Student: What is the target?

Tutor: It is GrpE from Exiguobacterium, a nucleotide exchange factor for the chaperone DnaK. The site is a helical surface with a hydrophobic middle and polar edges.

Student: We start from a 66-residue minibinder.

Target sequence: MEENKQNQNLNTEETTEQQTEAETVEVTEEEVVQADLVEEPAAPDFEAQLAEAKASELRLRADFDNFKRRNRIEAENRAKYSSQTIVEKLLPLVDNLDRALQIESDNEETKSVLAGVEMVKRQLVETLQNEGVIEIPAVGEAFDPNLHQAVVQEPSEEHESGVVTAEFQKGYKLHDRVIRPSMVKVAE

Starting binder: SSDLDEIDRFFDRAERVLRNSELFRELRGIYRSFEDIARDNPGARSIVALLMNQVRAVVRALLDSQ

This is the structural model for those sequences.
């Protein structure tokens, strides 16, 4: 027993009437846009508004130009010193090669090794120079706390007070930055 | 041996990652120079190996900075 016929609907007559309401909404939106134009902070003096807008643009342009310049300088500095950590790890290798080359021997195998080590040290020093690493001058120079670290101070007959008389560990700069000070003895 | 194979694989990786690094090429050349010294002077092999370890440690640090 099926009693579904009373559930019939009234669908077909509503389709035509839906299009009329869409156009009414469009008119309302147009008035909102016009109200936006009226609500601008409209001093009647457009010359003053233009002058303020131009001044604001000039400030923004100056700020942006300063930001660009600062960013360029910072990027140049990062590139300039990008190898500092790796260079700092190479310095103990140079120190070890220098220590090994202080050995003197009449043994032919030892002489052959030392000659080979000297060639490698030269290559390493050239590698460091290519990266912008410069050895800090030390013996015979005036002590400079920006360049040198005095670990011993003693009277000297050969050097004036305040002069570096010995170097215990070489110091280095990467370009203009001291990455390791020289460890030195200074005449009192 | 497996240690030499591990070192070869390490440098193979370093060459792929650091192929545009002039610093790597110079460090690799230094490492090869130490290999030549050790080959030509068997009695110094242990001392030269310590220096070679230092070069590899620097190359590893260079890799890690990428």

How do they meet?

Tutor: Mainly through the binder's second and third helices. All structures and outcomes here are computed, not measured. Each variant is compared with the template, the best design so far.

Student: What does binder Pro42 to Ile do?

Tutor: It is predicted to impair binding. Pro42 only grazes target Glu109, and the variant has no reliable placement. That contact explains little, though proline may help start the third helix.

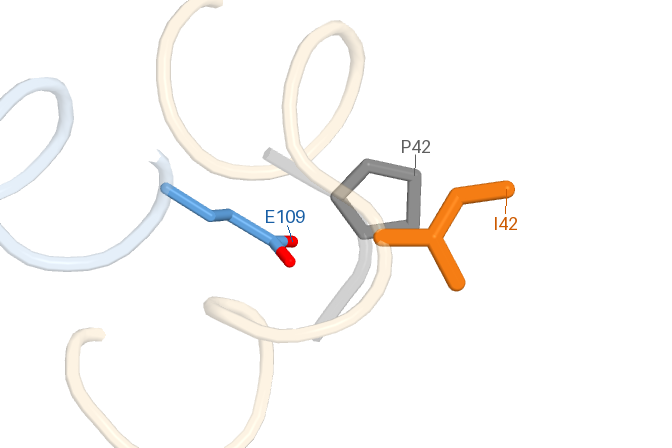
Pro42 to Ile near target Glu109, with the old side chain gray, the new one orange and target residues blue. Each close-up shows one of several predicted models, with close polar atoms joined by dashes; the text follows the consensus of the predictions, so the two can differ.

Student: And Val58 to Trp?

Tutor: The variant ranks lower. Val58 rests against target Lys89 and Leu90, whereas with tryptophan the docking becomes uncertain. The large ring probably lacks room.

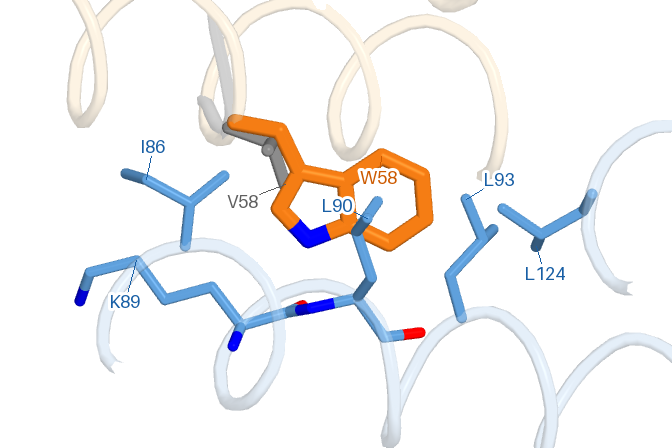
Val58 to Trp, overlaid on the template's pose, with target Ile86, Lys89, Leu90, Leu93 and Leu124.

Student: What about Phe34 to Arg?

Tutor: Predicted affinity is far lower. Phe34 covers target Leu97 and Val120, and no dependable arrangement emerges with arginine. Burying a charge against those hydrocarbon side chains is likely costly.

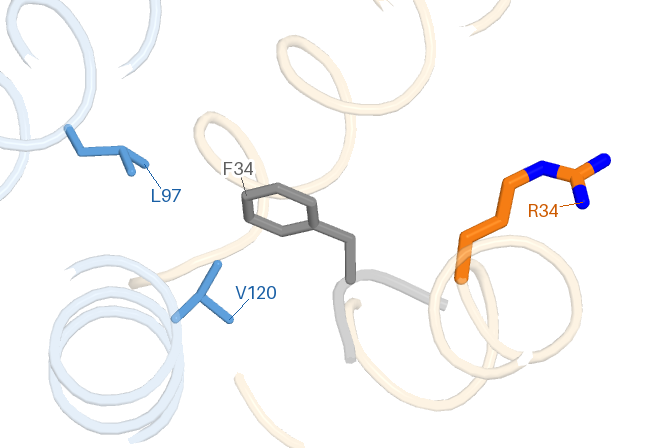
Phe34 to Arg, overlaid on the template's pose, with target Leu97 and Val120.

Student: How does Ala44 to Val fare?

Tutor: The modelled interface deteriorates. Ala44 touches target Val113, while the variant's position is unresolved. Branched valine may crowd a close approach, and it suits helices less well.

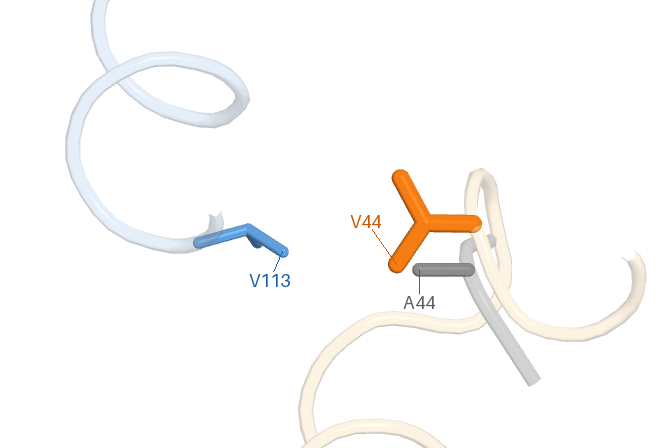
Ala44 to Val beside target Val113.

Student: Suppose we change Glu26 to Met.

Tutor: That ranks lower. Glu26 lies against target Thr127 and hydrogen-bonds to it. Methionine leaves the pose in doubt, perhaps because it keeps the length but gives up the carboxylate.

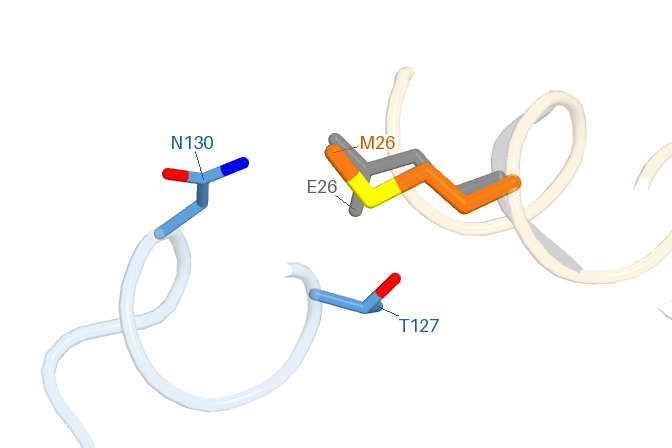
Glu26 to Met, overlaid on the template's pose, with target Thr127 and Asn130.

Student: What happens with Gln54 to Arg?

Tutor: Predicted affinity is lower. Gln54 leans on target Leu93 and hydrogen-bonds to Asn96. The variant has no trustworthy fit, suggesting that longer, charged arginine cannot serve both roles.

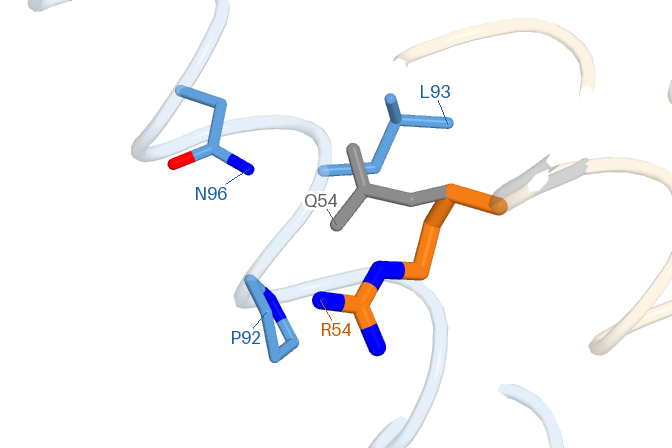
Gln54 to Arg, overlaid on the template's pose, with target Pro92, Leu93 and Asn96.

Student: And Asn41 to Thr, in the binder's loop?

Tutor: This substitution is predicted to impair binding. Asn41 contacts target Val113; with threonine, the complex is poorly defined. Asparagine may support a turn that a branched residue disfavors.

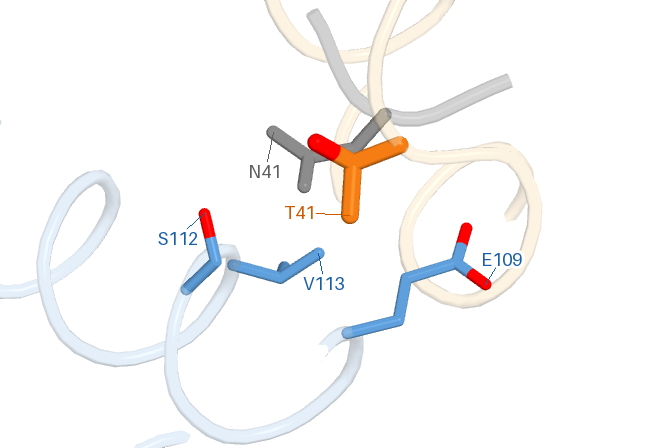
Asn41 to Thr, with target Glu109, Ser112 and Val113.

Student: What comes of Ser33 to Thr?

Tutor: Predicted affinity is about the same, so the template keeps serine. Ser33 hydrogen-bonds to target Gln123, whereas threonine rests on Val120. The exchange seems roughly even.

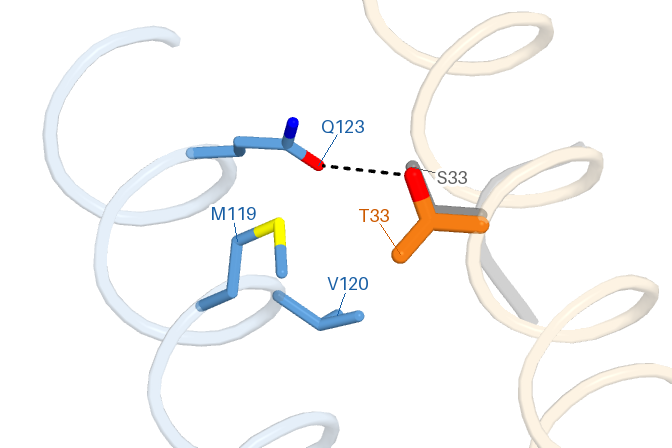
Ser33 to Thr, with target Met119, Val120 and Gln123.

Student: How about Phe34 to Ile?

Tutor: It ranks lower, a smaller drop than with arginine. The ring's contact with target Leu97 and Val120 gives way to an uncertain pose. Hydrophobicity alone seems insufficient; the ring's reach and flat shape probably matter too.

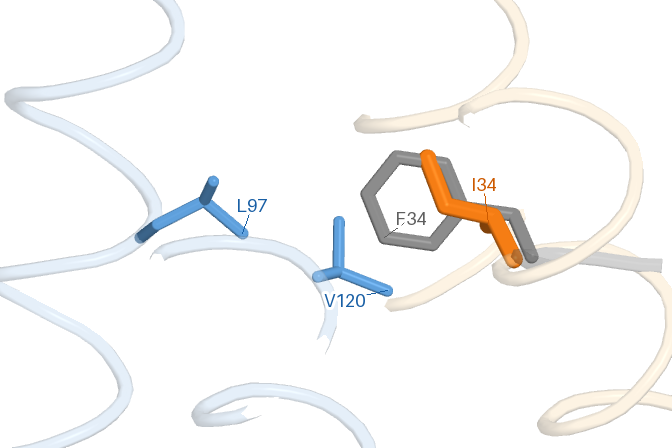
Phe34 to Ile, with target Leu97 and Val120.

Student: What does Ser65 to Gln do?

Tutor: The modelled interface improves greatly, and this variant becomes the template. Ser65 has no lasting contact with the target, but glutamine reaches target Ile86. Its extra length plausibly extends the interface while keeping a polar tip at the edge.

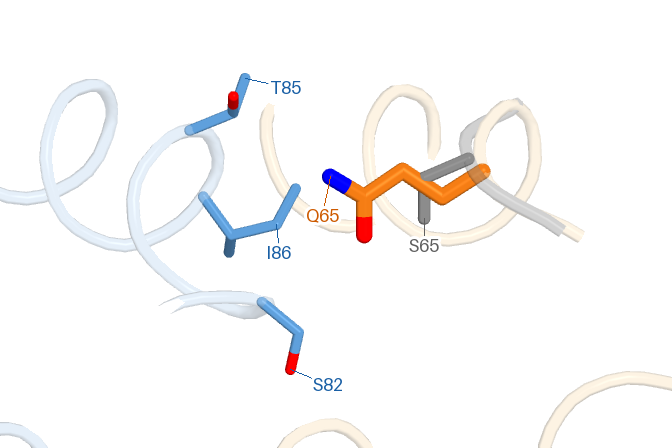
Ser65 to Gln, with target Ser82, Thr85 and Ile86.

Student: And Leu27 to Lys?

Tutor: The variant ranks far lower. Leu27 nestles against target Leu90, and lysine yields no convincing docking. Its charge is probably unwelcome in this hydrophobic spot.

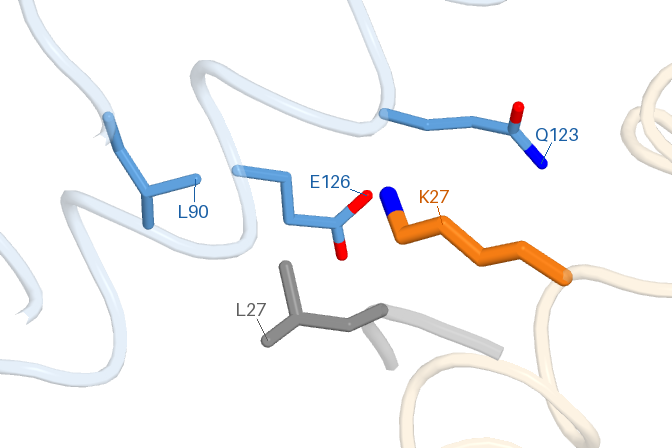
Leu27 to Lys, overlaid on the template's pose, with target Leu90, Gln123 and Glu126.

Student: What about Val58 to Ala?

Tutor: It is predicted to improve binding, so alanine joins Gln65 in the template. Valine touches target Lys89 and Leu90; alanine keeps Leu90, and binder Gln65 gains a hydrogen bond to the backbone of target Ser82. A smaller side chain may let the helix settle closer, consistent with the tryptophan result.

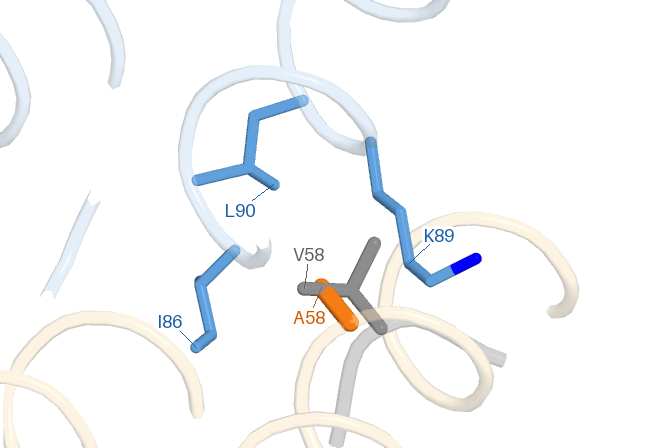
Val58 to Ala, with target Ile86, Lys89 and Leu90.

Student: How does Leu23 to Gln turn out?

Tutor: The modelled interface deteriorates sharply. Leu23 sits against target Ile86 and Glu131, while the variant cannot be placed reliably. An amide likely covers Ile86 less well than leucine does here.

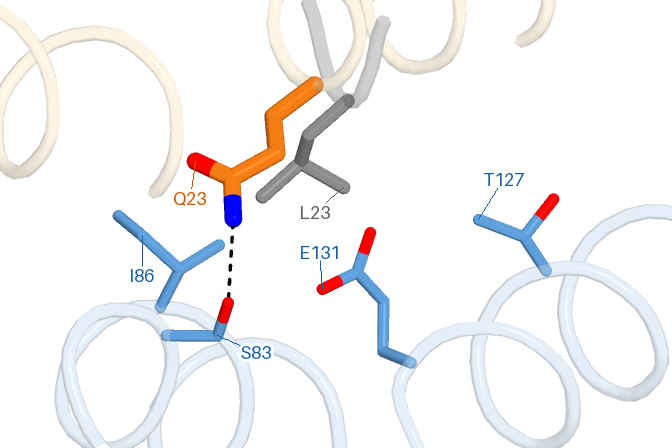
Leu23 to Gln, with target Ser83, Ile86, Thr127 and Glu131.

Student: And Leu27 to Asn?

Tutor: Predicted affinity is far lower. Leucine's contact with target Leu90 is again replaced by an ill-defined complex. Since asparagine is neutral, losing the hydrophobic side chain better explains both substitutions than charge alone.

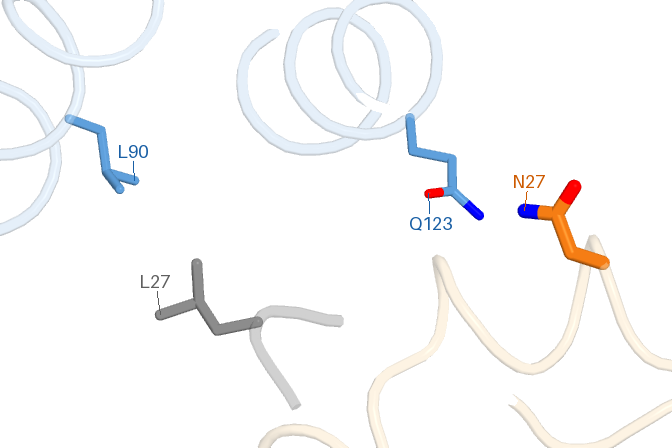
Leu27 to Asn, overlaid on the template's pose, with target Leu90 and Gln123.

Student: What follows from Ile30 to Thr?

Tutor: It is predicted to impair binding severely. Ile30 fits against target Gln123 and Leu124, and threonine leaves the orientation unclear. It keeps the branching but is smaller and polar, so it probably fills this space poorly.

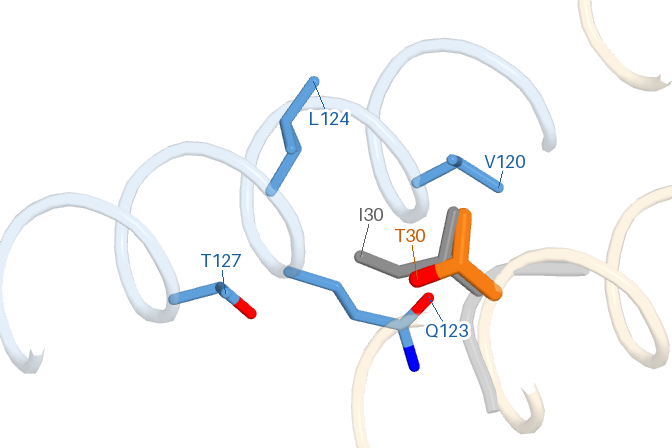
Ile30 to Thr, overlaid on the template's pose, with target Val120, Gln123, Leu124 and Thr127.

Student: And Leu51 to Phe?

Tutor: The modelled interface improves, and the template takes phenylalanine. Leucine touches target Leu93 and Leu97; the ring keeps both and adds Asn96. Elsewhere, binder Ile37 gains contact with target Val117, while binder Glu26 loses a hydrogen bond to target Asn130. The broader packing apparently outweighs that loss.

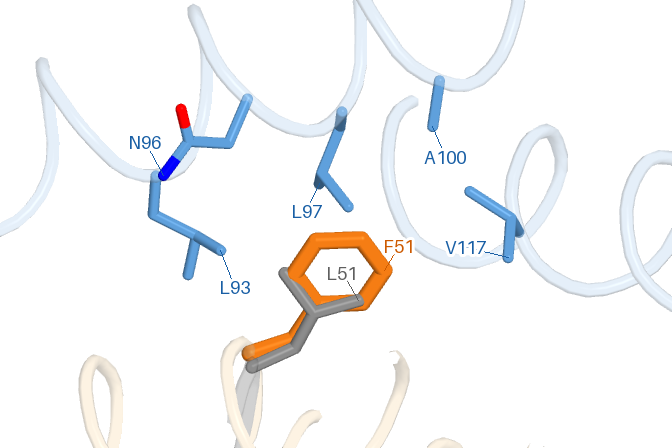
Leu51 to Phe, with target Leu93, Asn96, Leu97, Ala100 and Val117.

Student: Which design is best overall?

Tutor: The one combining Ser65 to Gln, Val58 to Ala and Leu51 to Phe. It ranks far higher than the start, and its interface is confidently predicted.

Final binder: SSDLDEIDRFFDRAERVLRNSELFRELRGIYRSFEDIARDNPGARSIVALFMNQVRAAVRALLDQQ

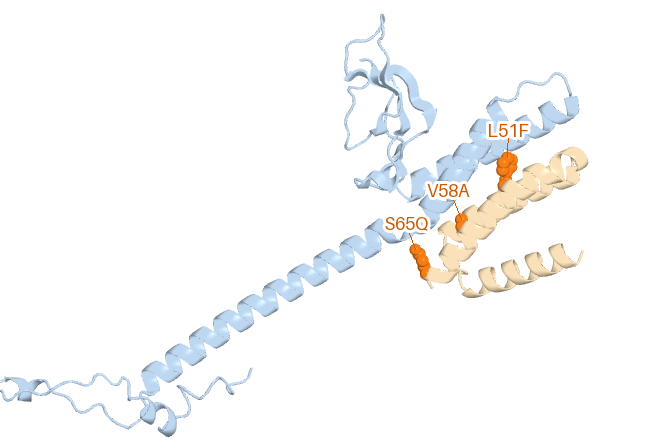
The whole final complex, with the target pale blue, the binder pale orange and side chains that differ from the start as orange spheres.

Student: What does this target want from a binder?

Tutor: The predictions favor hydrophobic side chains along the second helix: Leu23 on target Ile86, Leu27 on Leu90, Ile30 on Leu124, and aromatic Phe34 on Leu97 and Val120. On the third helix, they favor a ring at 51, over target Leu93 and Leu97, and small alanines at 44 and 58.

Around that core, they favor polar partners: binder Glu26 for target Thr127, Gln54 for Asn96, and Gln65 for the Ser82 backbone and Ile86. Binder position 33 accepts serine or threonine, while Asn41 and Pro42 appear worth keeping. They disfavor polar or charged residues at 23, 27, 30 and 34, and extra bulk at 44 and 58.